Biochemist: The site on this target is awkward. Arginines and glutamates sit side by side, so a charge that pleases one neighbour can repel the next, and between them lie greasy patches that want to be covered. How does a small helical protein satisfy both? The target is the pyridoxal 5'-phosphate synthase subunit PdxT, from bacteria, and the starting binder is a minibinder.
Target sequence: MKAGVLALQGDFREHAAVLADLGAAPIEVRTPEDLVRVECLVIPGGESTTISKLARSAGLVEPIRERALAGMPMLGTCAGMIVMAARIEGLDPPLGLVDITVRRNAYGRQVDSFEADVDVEGVDHPVRAVFIRAPMVDQIGPQVRVLAEHEGHPVVLEQGSLVVASFHPELVGETRLHDYVLRKV
Starting binder, the first template: MSLAEQLEEAIAFYERTKGDLSEEELEEFEEILAKYEAILEDDDDWDDDDYDQLALLVYRARRILGQ

Backbone model:
């Protein structure tokens, strides 16, 4: 299975390693030609504004939107959730795919990261989650399902074949969320 | 302690202990250093993206160093 990772900025190498551990063939996606080759797409965590600008300048926004609307499974983690969201408080989202409103973390110059086990609907073991300045989900559209909560907040959400998470499974080599998305292919 | 101070502390520890790291760990830490240098060049008015990146770098650095 050819599994794409948007390789413009952020933790794309860690996501590629997780996909390889699952027996997929990871493909670093930087151009529309790369995107044609993949059966699914992971958008990594990183700097959401930079990822958005680079995706636009590479001509990837509309092709990604077209593939997603055609049913291609996608996973967006942390900044990837922000990039895929329909609404970002104070910003224009580049993809506008998942009917959620996200608010960027307002922790300022100090933040503590933490790890937790998260029970995800459709995944038979807890998923190890690394939370680092995680985006908050404020509004959820009627077609969106909450697959996991942590301390009363949605942290994994699904709309059809599109999955977003506010945390980083890739930083600890956690495979179960990626596997869930690959099974949609 | 600020994210920058946390990263500087990890860097100082790295410099003292890097002889104990694998080649893969050394390569990964050197990428962290390069990304931090890029953030420092943008230095006066760090925004949320810069702090998101700093937080990620701190997490990765500490994990490599076993902290």
């Amino acid at each position: 299975m050819k599994a794409g990772v948007l390789a413009l900025q952020g933790d794309f190498r860690e996501h590629a390693a997780v996909l390889a551990d699952l027996g997929a063939a990871p493909i670093e996606v930087r151009t529309p030609e790369d995107l044609v080759r993949v059966e699914c797409l992971v958008i990594p965590g990183g700097e959401s504004t930079t990822i958005s600008k680079l995706a636009r300048s590479a001509g990837l926004v509309e092709p990604i939107r077209e593939r997603a609307l055609a049913g291609m499974p996608m996973l967006g983690t942390c900044a990837g959730m922000i990039v895929m969201a329909a609404r970002i408080e104070g910003l224009d989202p580049p993809l506008g795919l998942v009917d959620i409103t996200v608010r960027r973390n307002a922790y300022g110059r100090q933040v503590d990261s933490f790890e937790a086990d998260v029970d995800v609907e459709g995944v038979d073991h807890p998923v190890r989650a690394v939370f680092i300045r995680a985006p908050m989900v404020d509004q959820i559209g009627p077609q969106v399902r909450v697959l996991a909560e942590h301390e009363g907040h949605p942290v994994v959400l699904e709309q059809g074949s599109l999955v977003v998470a506010s945390f980083h499974p890739e930083l600890v080599g956690e495979t179960r969320l990626h596997d869930y998305v690959l099974r949609k292919v | 302690m600020s994210l920058a101070e946390q990263l500087e502390e990890a860097i100082a520890f790295y410099e003292r202990t890097k002889g104990d790291l694998s080649e893969e760990e050394l390569e990964e830490f050197e990428e962290i250093l390069a990304k931090y240098e890029a953030i420092l060049e943008d230095d006066d008015d760090w925004d949320d993206d810069d702090y998101d990146q700093l937080a990620l770098l701190v997490y990765r650095a500490r994990r490599i160093l076993g902290q």

Structural biologist: A caution first: every structure and effect we discuss is what a prediction model expects, not a measurement, and real binding may differ. In the starting model, the binder's third helix does most of the work. Its acids face the target's Arg104 and Arg133, Arg60 pairs with the target's Glu14, and Tyr59 covers a greasy patch.

Biochemist: Take Ser2→Asn, Glu31→Asp and Asp49→Asn together. Ser2 and Glu31 only graze the target, near Arg109 and Arg13. Asp49, on helix 3, has a salt bridge with the target's Arg104 and hydrogen bonds to Thr49, though it also sits close to Glu47, a like charge. How would this candidate fare relative to the template?

Structural biologist: Likely worse than the template, which stays as it is. The model gives no trustworthy placement, so there are no new contacts to read. One plausible reason is that Asn49 has no charge to offer Arg104, but the three substitutions were not separated.

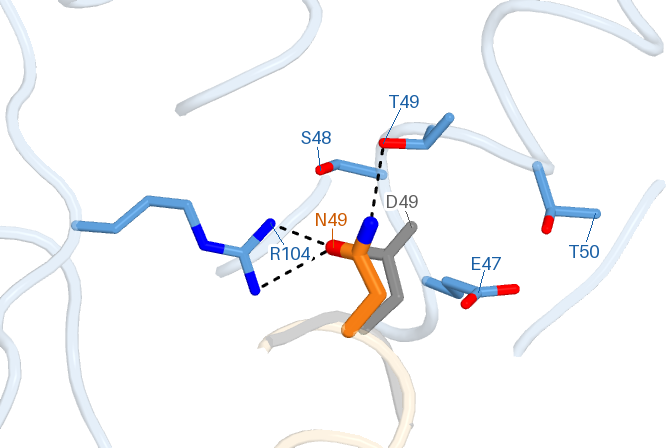
Asp49→Asn, with the old side chain in gray, the new one in orange and the target's Glu47, Ser48, Thr49, Thr50 and Arg104 in blue. Only one of the repeated predictions is pictured each time, with dashes for its possible hydrogen bonds; the description keeps to bonds found in a majority of the models.

Biochemist: Next, Glu31→Arg with Tyr59→Val. Glu31 is still marginal, near the target's Arg13. Tyr59, on helix 3, hydrogen-bonds to Glu115 and lies against Val130, Ile132 and Leu171. In which direction does the pair push binding?

Structural biologist: Downward, by prediction, so neither is kept. Again the pose is too uncertain to interpret. Valine is much smaller than tyrosine and would probably cover less of that greasy patch, while Arg31 would bring a positive charge towards Arg13. Either could contribute.

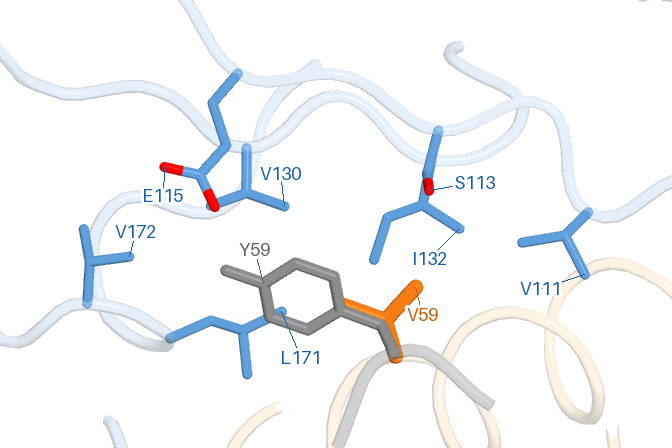
Tyr59→Val, shown with the target's Val111, Ser113, Glu115, Val130, Ile132, Leu171 and Val172.

Biochemist: Now a single substitution, Glu15→Phe. Glu15 is on helix 1 and has no steady contact with the target. Does the change favour or disfavour binding?

Structural biologist: It favours binding, and the predicted gain is large. Phe15 enters the template. It packs against the target's Arg13 and Glu14, and the pose shifts so that the binder's Glu8 forms a salt bridge with Arg13. The likely reason is that a broad aromatic ring gives helix 1 a surface to rest on the target, where Glu15 gave none.

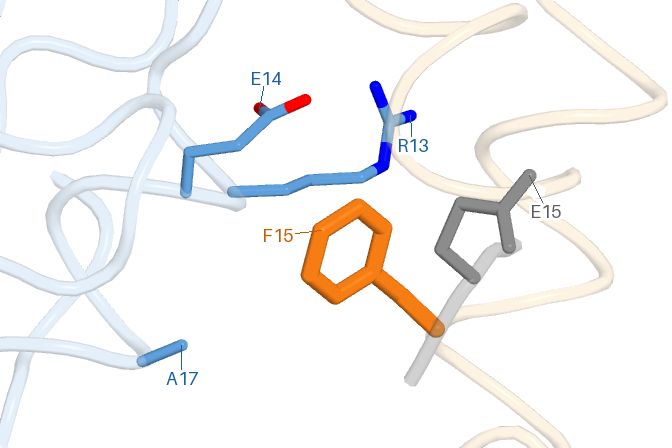
Glu15→Phe, with the old binder laid onto the new pose and the target's Arg13, Glu14 and Ala17 drawn.

Biochemist: Then Arg60→Ile, also alone. Arg60, on helix 3, forms a salt bridge with the target's Glu14 and packs on Asp11 and Leu171, despite having Arg13 nearby. Gain or loss?

Structural biologist: A loss, and a large one by prediction; Arg60 stays. Ile60 still packs on Glu14 and Leu171, but it is uncharged, so the salt bridge goes. The Glu8 to Arg13 bridge disappears too. Asp48 picks up new polar contacts with Asn105 and Arg109, which evidently don't compensate in the model. Losing the positive charge beside Glu14 is the simplest explanation.

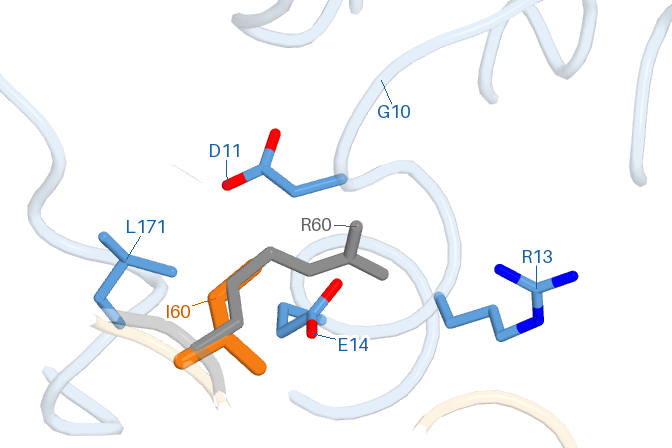
Arg60→Ile, with the target's Gly10, Asp11, Arg13, Glu14 and Leu171.

Biochemist: Consider Glu8→Ser plus Asp52→Trp. Glu8 holds the target's Arg13 by a salt bridge, and Asp52 bridges both Arg104 and Arg133. Does this hurt or help?

Structural biologist: It is expected to hurt badly, and the template is unchanged. Ser8 has no steady contact. Trp52 packs on the target's Gly10, Asp11, Gly45, Gly46 and His168, but the pose shifts and Phe15 loses its hold on Arg13 and Glu14. Both substitutions remove an acid that was paired with arginine, which probably matters, though their shares can't be told apart.

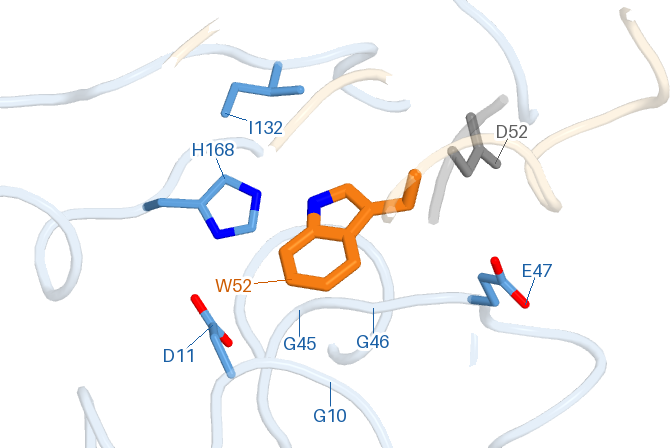
Asp52→Trp, with the target's Gly10, Asp11, Gly45, Gly46, Glu47, Ile132 and His168.

Biochemist: How does binding shift, if at all, with Phe15→Asp and Arg63→Gln? Phe15 packs on the target's Arg13 and Glu14. Arg63, near the end of helix 3, hydrogen-bonds to the backbone of Leu171 and packs on Val172.

Structural biologist: It shifts downward, far downward by prediction, and both old residues remain. Asp15 makes no steady contact. Gln63 keeps the hydrogen bond to Leu171's backbone but not the packing on Val172. The lost aromatic surface at position 15 is a likely contributor, since Phe15 helped when it arrived alone.

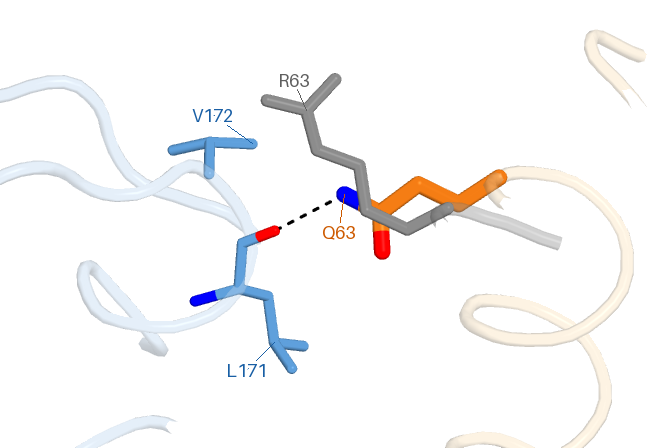
Arg63→Gln, with the target's Leu171 and Val172.

Biochemist: Three at once: Ala12→Pro, Arg60→His and Arg63→Pro. Ala12 packs on the target's Arg13, Arg60 pairs with Glu14, and Arg63 holds Leu171's backbone. How would the candidate compare with the template?

Structural biologist: Likely much worse, so the template stands. The model commits to no clear pose. Proline tends to disrupt helices, and here two are placed within helices, which may be reason enough. The part played by His60 can't be isolated.

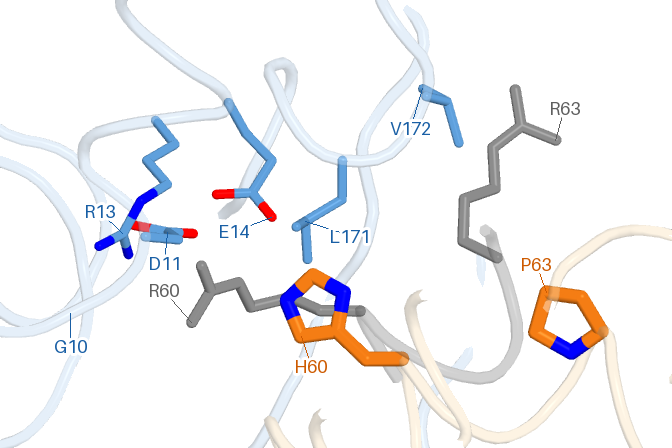
Arg60→His and Arg63→Pro, with the target's Gly10, Asp11, Arg13, Glu14, Leu171 and Val172.

Biochemist: And Ile11→Thr, Tyr51→Leu and Arg60→Asn? Ile11 is at the fringe, near the target's Glu14. Tyr51 hydrogen-bonds to Arg109's backbone and packs on Arg109 and Arg133. Arg60 is the partner of Glu14. Which way does binding go?

Structural biologist: Steeply downward, as modelled, and none of the three is adopted. No reliable contacts emerge. Asn60 is neutral and can't replace the salt bridge to Glu14, which would fit the loss seen with Ile60, but the other two changes may add to it.

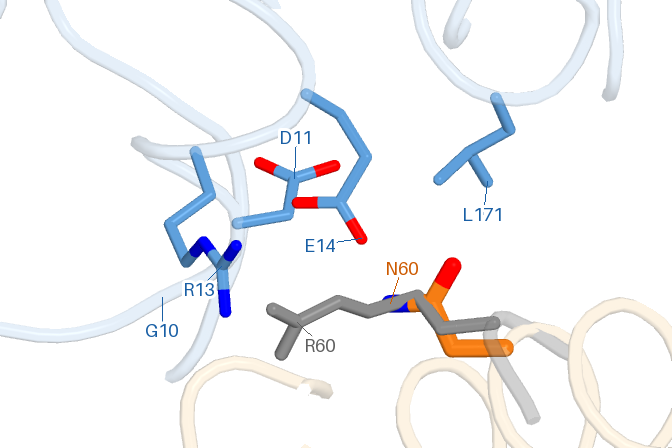
Arg60→Asn, with the target's Gly10, Asp11, Arg13, Glu14 and Leu171.

Biochemist: Glu27→Ala is a quieter one. Glu27 is on helix 2 with no steady target contact. Does removing its charge favour or disfavour binding?

Structural biologist: It does neither, by prediction, and Glu27 stays in the template. Ala27 doesn't touch the target either. Asp48 gains a hydrogen bond to the target's Asn105, with no visible benefit. A position this far from the interface probably has little direct influence.

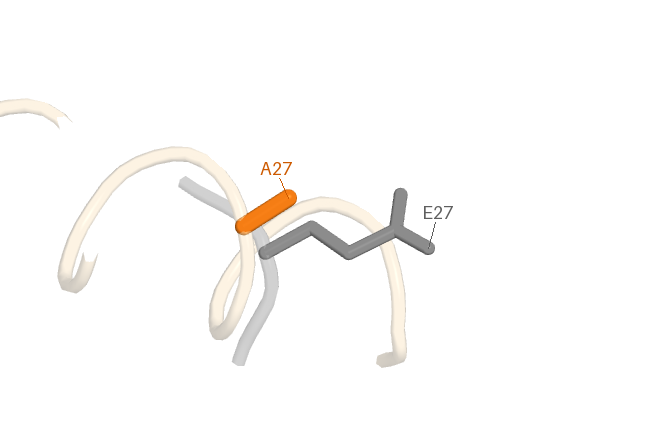
Glu27→Ala, where no target residue is close enough to be drawn.

Biochemist: Would Phe15→Lys with Ala55→Glu be a gain or a loss? Phe15 packs on the target's Arg13 and Glu14, while Ala55, on helix 3, lies at the edge of Ile132 and Arg133.

Structural biologist: A loss, predicted to be large; both old residues stay. The interface can't be read with confidence. Lys15 puts a positive charge near Arg13 and gives up the aromatic ring, a plausible cause, but Glu55 arrived with it and may share the blame.

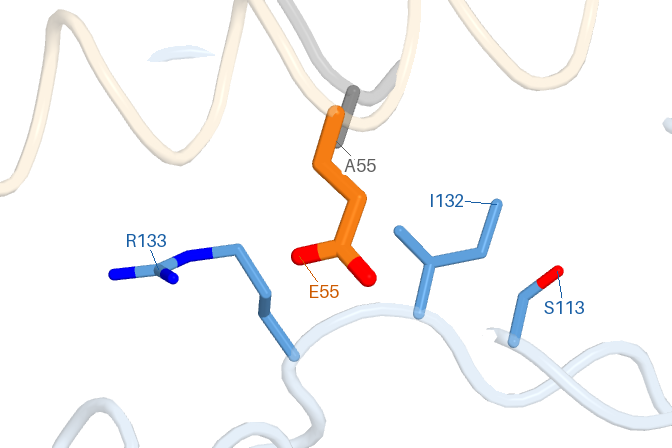
Ala55→Glu, with the target's Ser113, Ile132 and Arg133.

Biochemist: Leu56→Trp and Arg63→Glu, then. Leu56 packs on the target's Asp11, His168 and Leu171; Arg63 is bound to Leu171's backbone and covers Val172. Help or hindrance?

Structural biologist: It hurts, severely in the model's view, so the template holds. There is no dependable pose to explain it. Tryptophan is far bulkier than leucine and may not fit the same space, and Glu63 reverses a charge. Nothing here says which counts more.

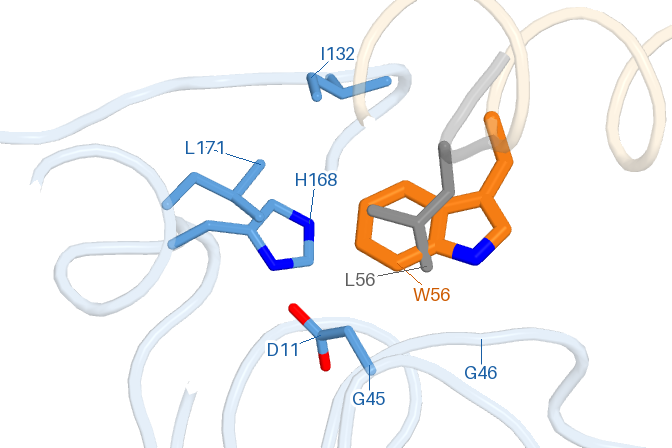
Leu56→Trp, with the target's Asp11, Gly45, Gly46, Ile132, His168 and Leu171.

Biochemist: Tyr51→Leu returns, now with Gln53→Arg. Tyr51 still holds Arg109's backbone and packs on Arg109 and Arg133; Gln53 merely brushes the target's Gln9. How does binding shift?

Structural biologist: It shifts upward, a clear predicted improvement, and both substitutions join the template. Leu51 packs on Arg133 alone, without the hydrogen bond. Arg53 now lies against the target's Glu47, an opposite charge, which may be the useful part. Still, the two came together, so neither can claim the credit.

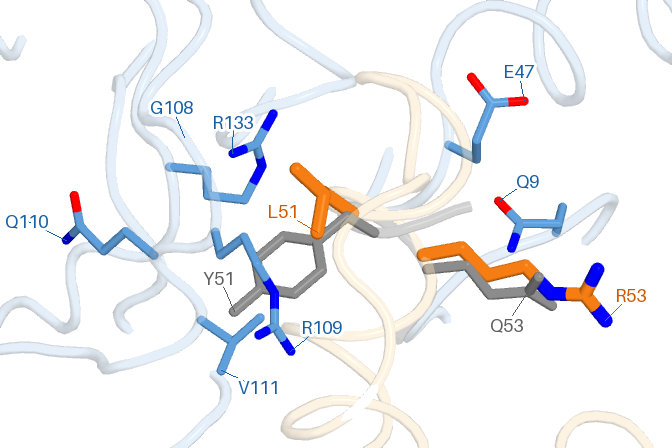
Tyr51→Leu and Gln53→Arg, with the target's Gln9, Glu47, Gly108, Arg109, Gln110, Val111 and Arg133.

Biochemist: From that template, take Leu40→Ala, Asp43→Ala and Leu51→Met. Leu40 packs on the target's Val111, Asp43 hydrogen-bonds to Arg109 through its own backbone, and Leu51 packs on Arg133. How does the candidate compare?

Structural biologist: Likely better than the template, so all three are carried forward. Ala40 and Ala43 both reach Arg109 through their backbones, and Met51 packs on Arg109. Elsewhere, Arg53 forms a salt bridge with Glu47, and Asp49 no longer crowds that glutamate. The new pairing of opposite charges may explain part of the gain, but no single substitution can be singled out.

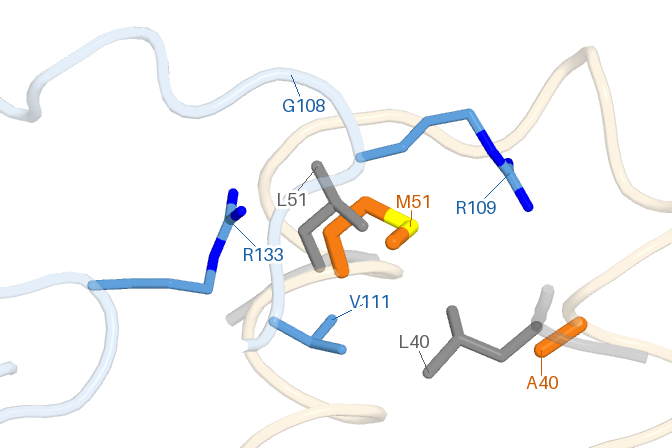
Leu51→Met and Leu40→Ala, with the target's Gly108, Arg109, Val111 and Arg133.

Biochemist: Tyr59→Phe removes only a hydroxyl. Tyr59 hydrogen-bonds to the target's Glu115 and packs on Ser113, Val130, Ile132 and Leu171. In which direction does that push binding?

Structural biologist: Nowhere, by prediction; it stays put, and Tyr59 is retained. Phe59 keeps all the packing and loses only the hydrogen bond. That suggests the aromatic ring matters more here than the hydroxyl.

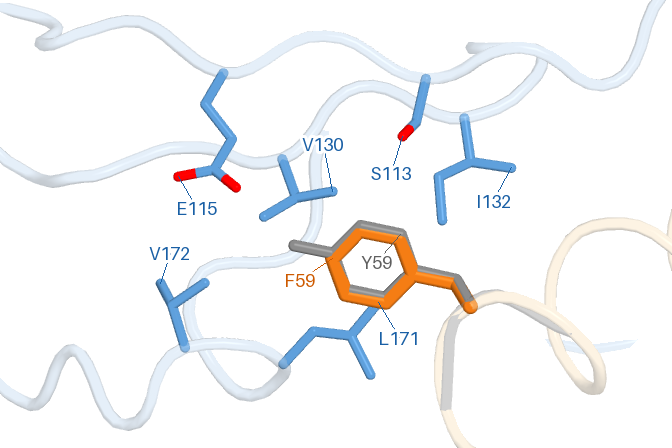
Tyr59→Phe, with the target's Ser113, Glu115, Val130, Ile132, Leu171 and Val172.

Biochemist: And Asp48→Glu, which lengthens an acid? Asp48 forms a salt bridge with the target's Arg133. Does the change favour binding?

Structural biologist: It neither favours nor disfavours it in the model, so Asp48 stays. Glu48 keeps the salt bridge, packs on Ala106 and hydrogen-bonds to Gly108's backbone, and its own backbone bonds to Arg133. Those extras bring no predicted gain. Keeping the negative charge is probably what counts.

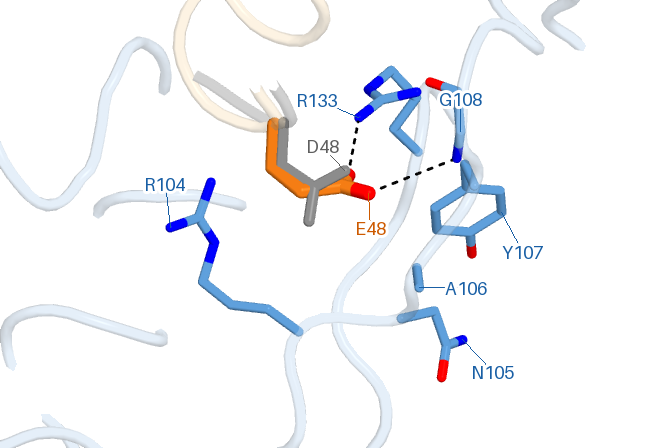
Asp48→Glu, with the target's Arg104, Asn105, Ala106, Tyr107, Gly108 and Arg133.

Biochemist: So which design finishes on top?

Structural biologist: The template carrying Phe15, Ala40, Ala43, Met51 and Arg53. It is predicted to bind far better than the starting design.
Final binder: MSLAEQLEEAIAFYFRTKGDLSEEELEEFEEILAKYEAIAEDADDWDDDDMDRLALLVYRARRILGQ

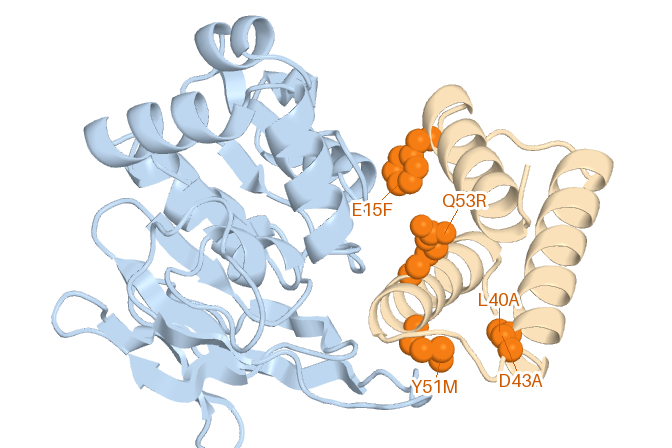
The whole final complex, with the target in pale blue, the binder in pale orange and the side chains that differ from the start as orange spheres.

Biochemist: What, then, does this target want from a binder?

Structural biologist: The predictions favour matching each charge to its nearest partner and covering the greasy patches between. On helix 1, position 15 wants an aromatic ring against the target's Arg13 and Glu14; phenylalanine helped alone, while candidates with aspartate or lysine there fell far behind, though each had a second change. On helix 3, position 60 wants arginine for Glu14: isoleucine alone was costly, and candidates with histidine or asparagine also did badly. Position 59 wants an aromatic ring over Val130, Ile132 and Leu171, with or without the hydroxyl.

Acids at 48, 49 and 52 suit the target's Arg104 and Arg133. At 48, either acid serves; the case for 49 and 52 is weaker, because their replacements came with other changes. Arginine at 53 fits Glu47, and arginine at 63 is best left alone, since every candidate that replaced it did much worse, always in company. Position 51 tolerates leucine or methionine in a good context, but its own contribution is unresolved.

What to avoid is stripping away a paired charge, placing proline within the contacting helices, or expecting new contacts alone to mean tighter predicted binding.